Fitting an antibody to a Pipefishvirus helix-turn-helix DNA binding protein

The binder, an antibody Fv, covers a helix, a neighbouring strand and their surrounding loops on this Pipefishvirus helix-turn-helix DNA binding protein. All structures and outcomes here are computed predictions, not laboratory measurements.

Target: MTTTTEAGSTASDEQKPKRNPPVYTDGLGEMLRSIRLYTGLSKVGMAVQMKVAVRTYQRVEAGDDEMPPGFLDTAQAIADRFDNEVADTIAVAEGMLGDSTGTVTIEVSGDPRNEWTRAVLGRAAFESGSITPILSGKAPTREAG

Starting antibody: VH: QVQLVQSGAEVKKPGSSVKVSCKASGGTFSNYLISWVRQAPGQGLEWMGWINPKSGYTNYAQKFQGRVIITADESSNTAYMELNSLKSEDTAVYYCAKDPIEQTGDDIYYLFEGFDIWGQGTMVTVSS VL: DIVLTQTPLSLPVSLGDQASISCRSSQSLLNSNIGSFLHWYLQKPGQSPKLLIYKASNRASGVPDRFSGSGSGTDFTLKISRVEAEDLGVYFCSQESFLRPYTFGAGTKLELK

A model of the two together, with the target as the first chain:
């Protein structure tokens, strides 16, 4: 009668070099998804930032595969870098404006592979109110020099 | 038509400072930022920083942080770049250029279209 | 930091030749800092740089249509369909972005054979 101890699957040791299918790491893909959605990246964009294959990222986020060691730490580091770049972007834009009540219009490439910069710029615009993103080729007319 | 005219060549000793001027004519001086770029003899170009003449806000390249001071005087339509603690490797032609960052009224536009108008350059020679 | 590598460093030509200059970025300009765009400049002897091409492929005002630019990501090319004497000089590629505003390639000298 041993039904009350699944010691091999659950808890007596935080480092388990061998085990059957993960019990509690399957749900942690939702934390990975939460971090991704915070940055506004697609699964492809996040996989690029994490330097992993897209299919690997998709399966781990969905809970279909066990989360590799360090995956959440890597995702958190990406979110931290995102936050720092957003803060820097706002600081420069607000410095440019000084006491002005307008915005800094910043042109950005619409190439689908340009997710990171669009995500940072979009967050900066939303949070500050001081930035107006615009697609390349849609910008206001500049004076010819 | 915007034009940028710079001060004349300078010969300096190591450890001293130089201040180069860039006088703008044409357009409205407060409507564009002024960038400073240098070129050592026979070498490529190095961006040093820009100034918004309206707000006085500056952005410096990390390499020059702490040694460069960029200022502007709207009443004379003139920007200045001061480089301190000069060394022989600071021997270069120093250019001002109309930055692609422009402003009209309260709004600023950064369209990333490069430097289309340059001053004639100022040779700064640092030697003993 | 973005490093731009130009090849060749020297390009001897005869007038009327087609010329091709390469610029390679150490990082993709599609996924670098905000607004990473690639430009081309010509500097003739004794003169200030002159903007030729902005955002990889757009000719600046007054630039003849024999100049064309192409590329994206890491690999960019400037072409001159028929070199004229006024085209001789040093060509620089340049990267521009919002937080790390400007970097330049080392240059390619276009000169007569």
């Amino acid at each position: 009668m041993t039904t009350t101890t699944e010691a091999g699957s659950t808890a007596s040791d935080e480092q388990k070099p061998k085990r059957n299918p993960p019990v509690y790491t399957d749900g942690l893909g939702e934390m990975l998804r939460s971090i991704r959605l915070y940055t506004g990246l697609s699964k492809v964009g996040m996989a690029v930032q994490m330097k992993v294959a897209v299919r690997t990222y998709q399966r781990v986020e969905a809970g279909d595969d066990e989360m590799p060691p360090g995956f959440l730490d890597t995702a958190q580091a990406i979110a931290d870098r995102f936050d720092n770049e957003v803060a820097d972007t706002i600081a420069v834009a607000e410095g440019m404006l000084g006491d002005s009540t307008g915005t800094v219009t910043i042109e950005v490439s619409g190439d689908p592979r340009n997710e990171w910069t669009r995500a940072v710029l979009g967050r900066a615009a939303f949070e500050s109110g001081s930035i107006t993103p615009i697609l390349s080729g849609k910008a206001p007319t500049r004076e010819a020099g | 038509q915007v034009q940028l005219v710079q001060s004349g060549a300078e010969v300096k000793k190591p450890g001293s400072s130089v201040k180069v001027s860039c006088k703008a004519s044409g357009g409205t001086f407060s409507n564009y930022l002024i960038s400073w770029v240098r070129q050592a003899p026979g070498q490529g170009l190095e961006w040093m920083g820009w100034i918004n003449p309206k707000s006085g806000y500056t952005n410096y390249a990390q390499k020059f942080q702490g040694r460069v001071i960029i200022t502007a005087d709207e009443s004379s339509n003139t920007a200045y770049m001061e480089l301190n603690s000069l060394k022989s490797e600071d021997t270069a032609v120093y250019y001002c250029a109309k930055d692609p960052i422009e402003q009209t009224g309260d709004d600023i536009y950064y369209l990333f279209e490069g430097f289309d108008i340059w001053g004639q350059g100022t040779m700064v020679t640092v030697s003993s | 930091d973005i490093v731009l590598t130009q090849t060749p460093l020297s390009l001897p030509v005869s007038l009327g030749d087609q010329a091709s200059i390469s610029c390679r970025s150490s990082q993709s300009l599609l996924n670098s800092n905000i607004g990473s765009f690639l430009h081309w400049y010509l500097q003739k002897p004794g003169q200030s740089p002159k903007l030729l091409i902005y955002k990889a492929s757009n000719r600046a005002s007054g630039v003849p249509d024999r100049f064309s630019g192409s590329g994206s990501g890491t690999d960019f090319t400037l072409k001159i369909s028929r070199v004229e004497a006024e085209d001789l000089g040093v060509y620089f590629c340049s990267q521009e972005s919002f937080l790390r505003p400007y970097t330049f390639g080392a240059g390619t000298k276009l000169e007569l054979k």

Numbering runs sequentially along each chain, without an antibody scheme. Initially, heavy-chain CDR3 pairs with the target strand around T105, while heavy-chain CDR2 and light-chain CDR3 cover the helix carrying target V92 and M96. Each mutant is made from, and compared with, the template: the best design so far.

1. Q: Does heavy-chain Y109R undermine what the template does well? A: No, it keeps pace in predicted binding. Tyrosine rests against target T105 and P140. Arginine loses T105 but keeps P140 and hydrogen-bonds to its backbone, while light-chain L99 gains target E85. The exchange appears even, and the template stays.

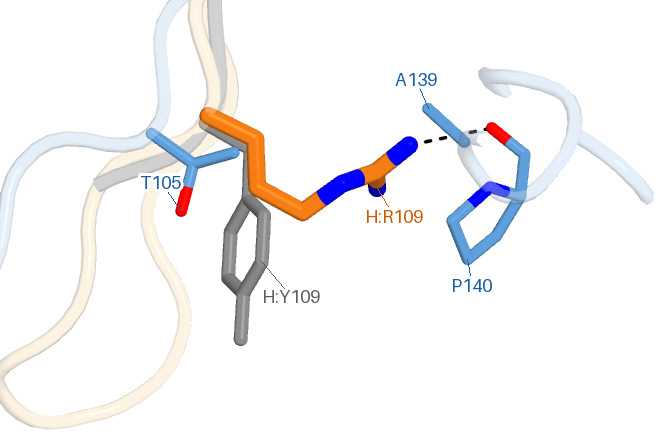
Heavy-chain Y109R, old side chain gray and new orange, with target T105, A139 and P140 in blue. In every panel, a dashed line is a polar contact in that particular model; the description keeps to bonds found in a majority of the models.

2. Q: Is light-chain N31R an improvement over the template? A: No, it is a predicted step backward. Asparagine grazes target V48, Q49 and R113 through W116; arginine settles against V48. Its positive charge may sit poorly near target R113.

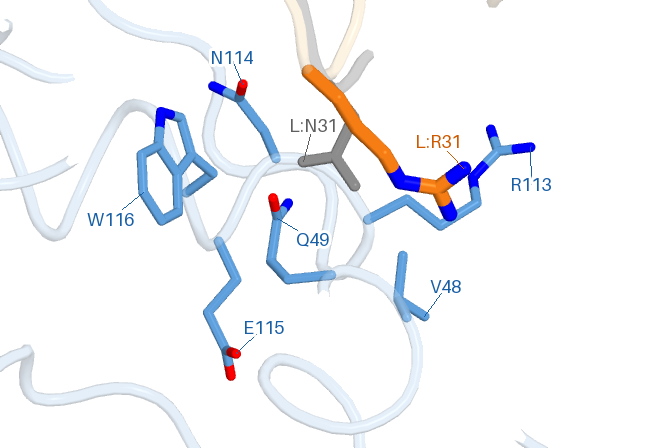
Light-chain N31R with target V48, Q49 and R113 through W116.

3. Q: How does heavy-chain F112K affect binding strength? A: Predicted strength falls sharply. Phenylalanine lies against target I106 and E107, whereas the mutant cannot be placed reliably. A flexible, charged lysine probably cannot replace that broad nonpolar ring.

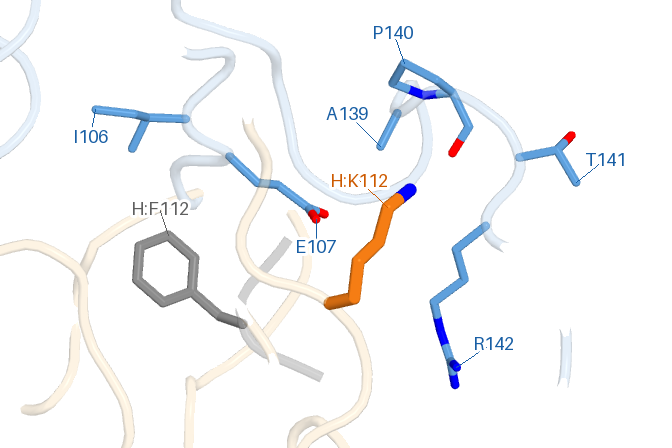
Heavy-chain F112K, laid onto the earlier pose, with target I106, E107 and R142.

4. Q: Do light-chain G35R and L99Y undermine the template? A: Yes, predicted binding suffers badly. Position 35 trades a faint touch on target E107 for contact with T117, and position 99 keeps target D88 but loses V92. Light-chain I34 also leaves target V120 and L121. Added bulk may disrupt nonpolar packing, though neither change can be blamed alone.

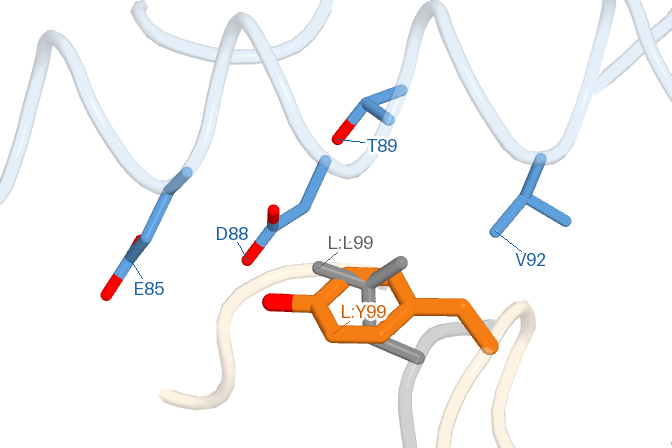
Light-chain L99Y with target E85, D88, T89 and V92.

5. Q: Is heavy-chain Y110R with light-chain S32P an improvement? A: No, it is a large predicted step backward. The tyrosine's backbone pairs with target T105 and E107, and the serine brushes target W116 and T117. The mutant has no dependable bound arrangement; either change could distort its loop.

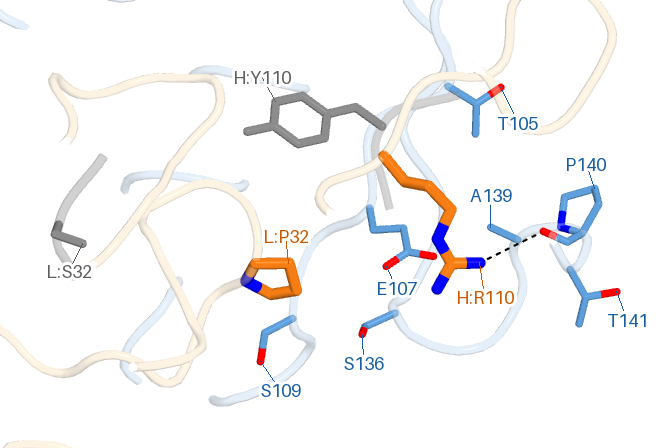
Heavy-chain Y110R and light-chain S32P with target T105, E107, S109 and P140.

6. Q: What does light-chain F98N do to binding strength? A: Computed strength drops steeply. Phenylalanine bridges helix and strand, touching target T89, V92, A93, M96 and I106. With asparagine, the antibody's placement is uncertain. A small polar side chain seems ill suited to this largely hydrophobic patch.

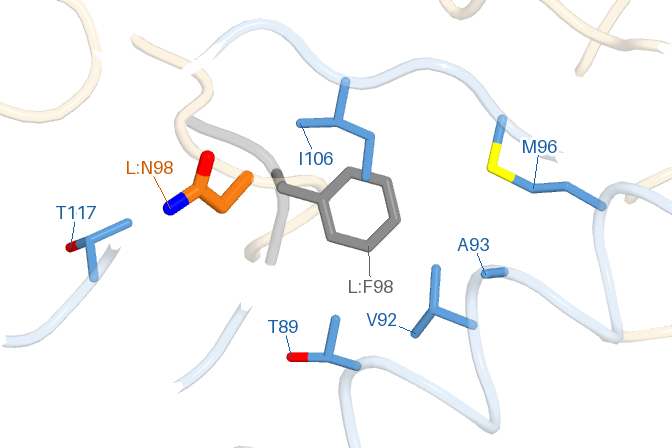
Light-chain F98N with target T89, V92, A93, M96 and I106.

7. Q: Does heavy-chain Y110K undermine the template's hold? A: Yes, severely, according to the prediction. Tyrosine joins the backbone pairing with target T105 and E107, but lysine yields no trustworthy complex. Since lysine offers the same backbone groups, the ring may help hold the loop in shape.

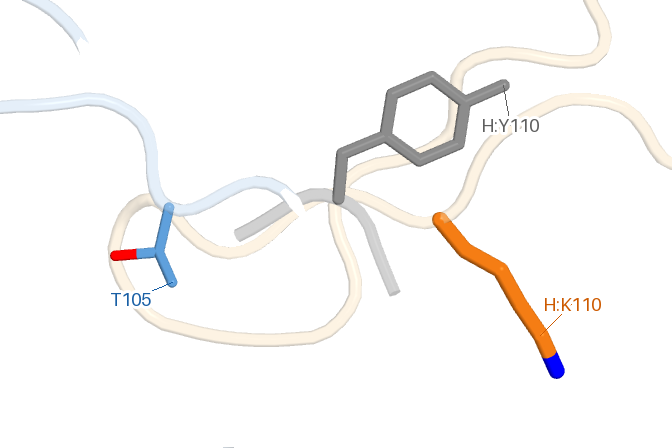
Heavy-chain Y110K with target T105.

8. Q: Do light-chain L30G and L99F improve on the template? A: No, predicted binding is weaker. Glycine gives up leucine's packing against target D111 and R113, and its backbone hydrogen-bonds to N114. Phenylalanine adds target T89 to D88 and V92, but heavy-chain Y110 loses its backbone bond with target E107. The losses may outweigh the gains; each change's share is unknown.

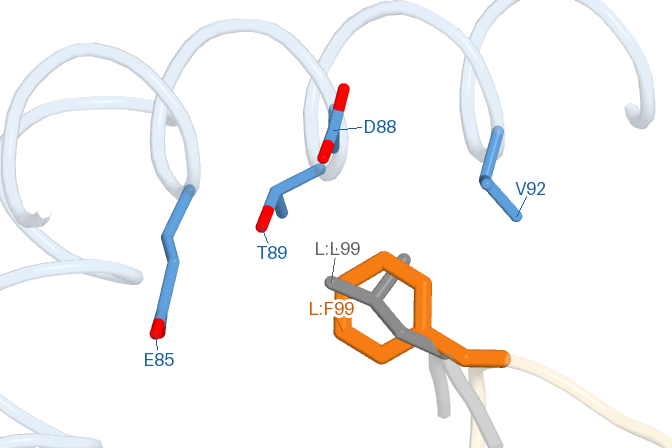
Light-chain L99F with target E85, D88, T89 and V92.

9. Q: What is the impact of light-chain N31E? A: Predicted binding strength increases, and this mutant becomes the template. Where asparagine only skims the surface, glutamate's backbone hydrogen-bonds to target Q49, and light-chain L99 picks up target E85. Given arginine's poorer showing, negative charge may suit the vicinity of target R113, although no salt bridge appears.

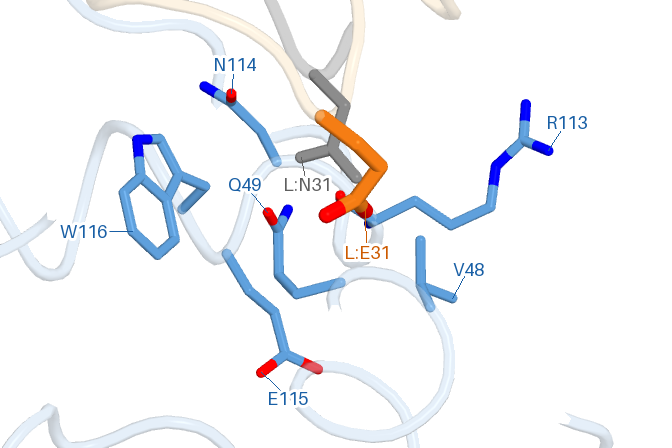
Light-chain N31E with target V48, Q49 and R113 through W116.

10. Q: Do heavy-chain L111G and E113T undermine the template? A: No, they are predicted to build on it, and both are carried forward. Position 111 goes from grazing target E107, A139 and R142 to grazing only E107, and threonine forfeits glutamate's salt bridge to R142. Meanwhile, heavy-chain Y109 gains packing and a hydrogen bond with target E107, and light-chain K55 bonds to target S136. Together, the smaller residues may let the loop settle better.

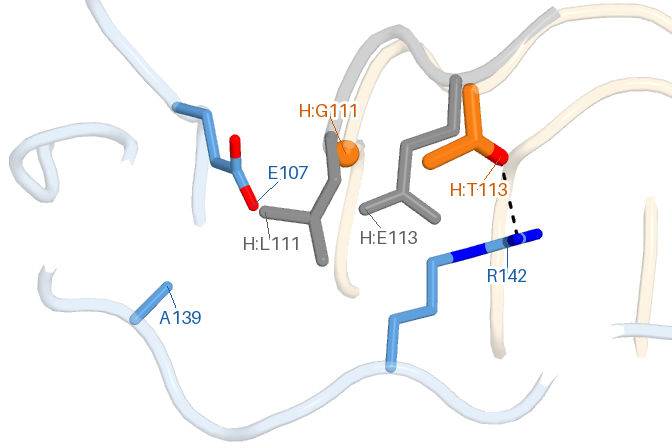
Heavy-chain L111G and E113T with target E107, A139 and R142.

11. Q: Are heavy-chain D99I and I101L an improvement? A: No, modelled binding takes a step back. Position 99 has no lasting target contact either way, position 101 loses its light touch on target M96, and heavy-chain D106 stops packing against target S100. The pair may act indirectly, through loop shape.

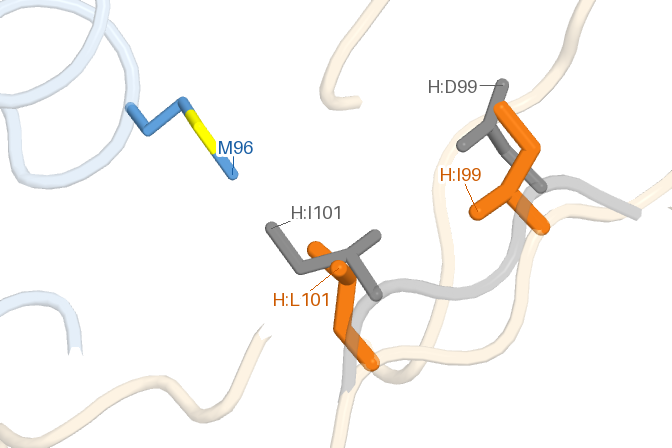
Heavy-chain D99I and I101L with target M96.

12. Q: How does light-chain F37Y affect binding strength? A: Predicted strength is about the same, so the template stays. Packing against target S109 gives way to a hydrogen bond with its backbone, apparently a fair trade for the added hydroxyl.

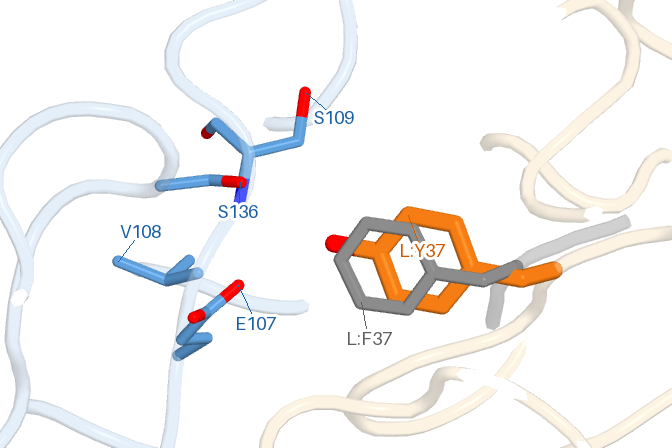
Light-chain F37Y with target E107, V108, S109 and S136.

13. Q: Does heavy-chain Y110D undermine the template? A: Yes, predicted binding is far weaker. Backbone pairing with target T105 and E107 disappears here, and the antibody shifts. Heavy-chain F112 leaves target I106 and E107, and heavy-chain D106 loses a hydrogen bond to target S100. Like the positive replacements, aspartate may fail to support the strand shape that tyrosine favors.

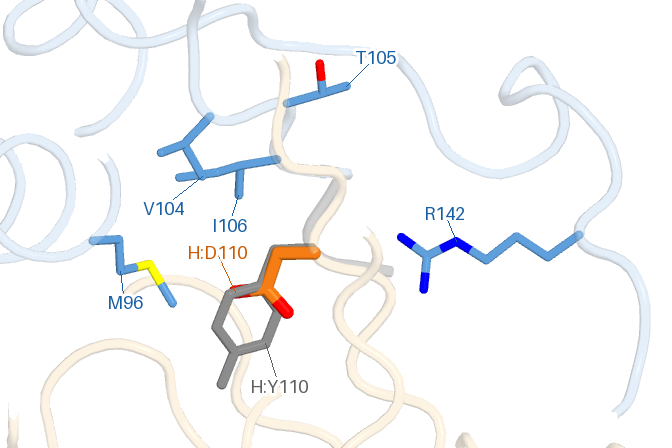
Heavy-chain Y110D with target V104, T105 and I106.

14. Q: Is heavy-chain S55F with light-chain L99I an improvement? A: No, it is a major predicted setback. Serine brushes target M96, while phenylalanine leans on L97. Isoleucine keeps target D88 and swaps E85 for T89, and heavy-chain Y109 gains target P140. These contacts do not explain the drop.

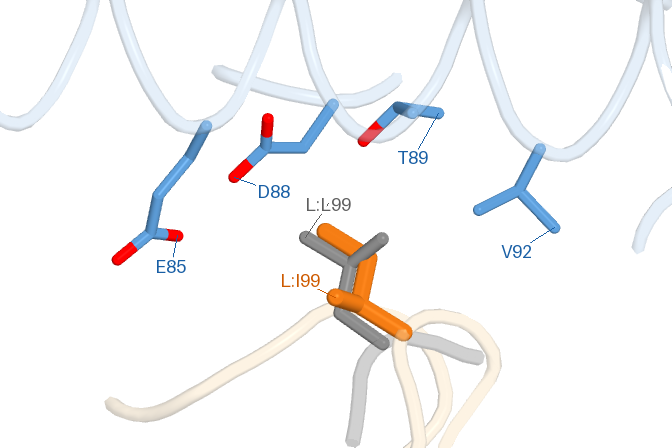
Light-chain L99I with target E85, D88, T89 and V92.

15. Q: What does heavy-chain L33A do to binding strength? A: Predicted strength rises, and the change joins the template. Neither residue steadily touches the target. However, heavy-chain Q103 gains a hydrogen bond to target S100, and heavy-chain D106 moves its backbone bond from target S100 to G102, while light-chain L99 releases target E85. Alanine may leave heavy-chain CDR3 room to adjust.

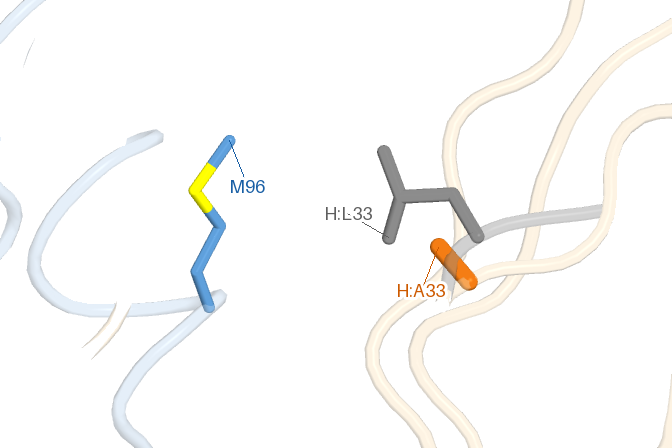
Heavy-chain L33A with target M96.

16. Q: Does heavy-chain F112L undermine the template? A: Yes, computed binding weakens greatly. Leucine meets target R142 instead of I106 and E107, and heavy-chain Y109 and Y110 lose their hold on E107. New contacts, from heavy-chain S55 and Y110 and light-chain E31 to target G95, I106 and R113 respectively, do not compensate. Hydrophobicity alone seems insufficient without the ring.

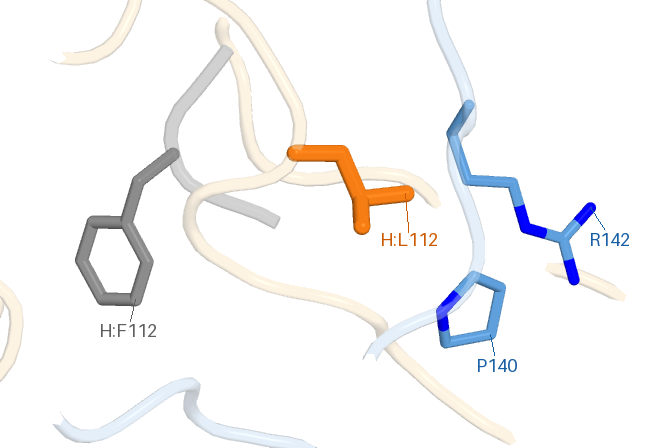
Heavy-chain F112L, the old binder laid onto the new pose, with target P140 and R142.

The best design is mutant 15, which combines light-chain N31E with heavy-chain L33A, L111G and E113T. It is predicted to bind far better than the starting antibody, with a confidently modelled interface.

Final antibody: VH: QVQLVQSGAEVKKPGSSVKVSCKASGGTFSNYAISWVRQAPGQGLEWMGWINPKSGYTNYAQKFQGRVIITADESSNTAYMELNSLKSEDTAVYYCAKDPIEQTGDDIYYGFTGFDIWGQGTMVTVSS VL: DIVLTQTPLSLPVSLGDQASISCRSSQSLLESNIGSFLHWYLQKPGQSPKLLIYKASNRASGVPDRFSGSGSGTDFTLKISRVEAEDLGVYFCSQESFLRPYTFGAGTKLELK

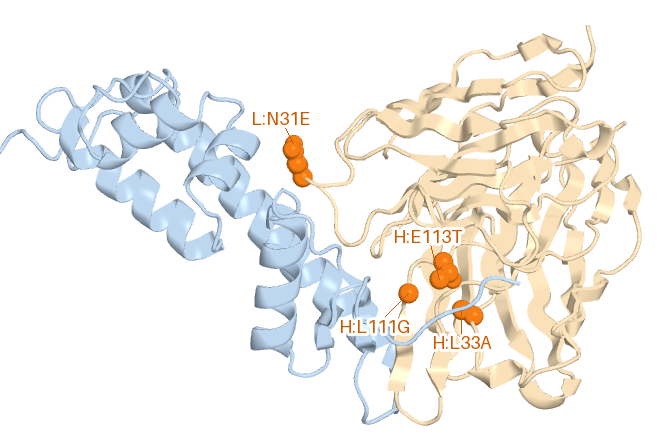
The final complex, target pale blue and binder pale orange, with side chains that differ from the start as orange spheres.

For this target, the predictions favor backbone pairing between heavy-chain I108 and Y110 and target T103, T105 and E107. They favor keeping the rings of heavy-chain Y110, of heavy-chain F112 against target I106 and E107, and of light-chain F98 on the hydrophobic patch between helix and strand. Heavy-chain W50 and Y57 cover target M96, though no mutant tests them. Around this core, the preferences are glutamate at light-chain 31, alanine at heavy-chain 33, and glycine together with threonine at heavy-chain 111 and 113.

The predictions argue against charge at heavy-chain 110, lysine or leucine at heavy-chain 112, a small polar residue at light-chain 98, and arginine at light-chain 31. Leucine remains the safer choice at light-chain 99, although its replacements are only tested alongside other changes.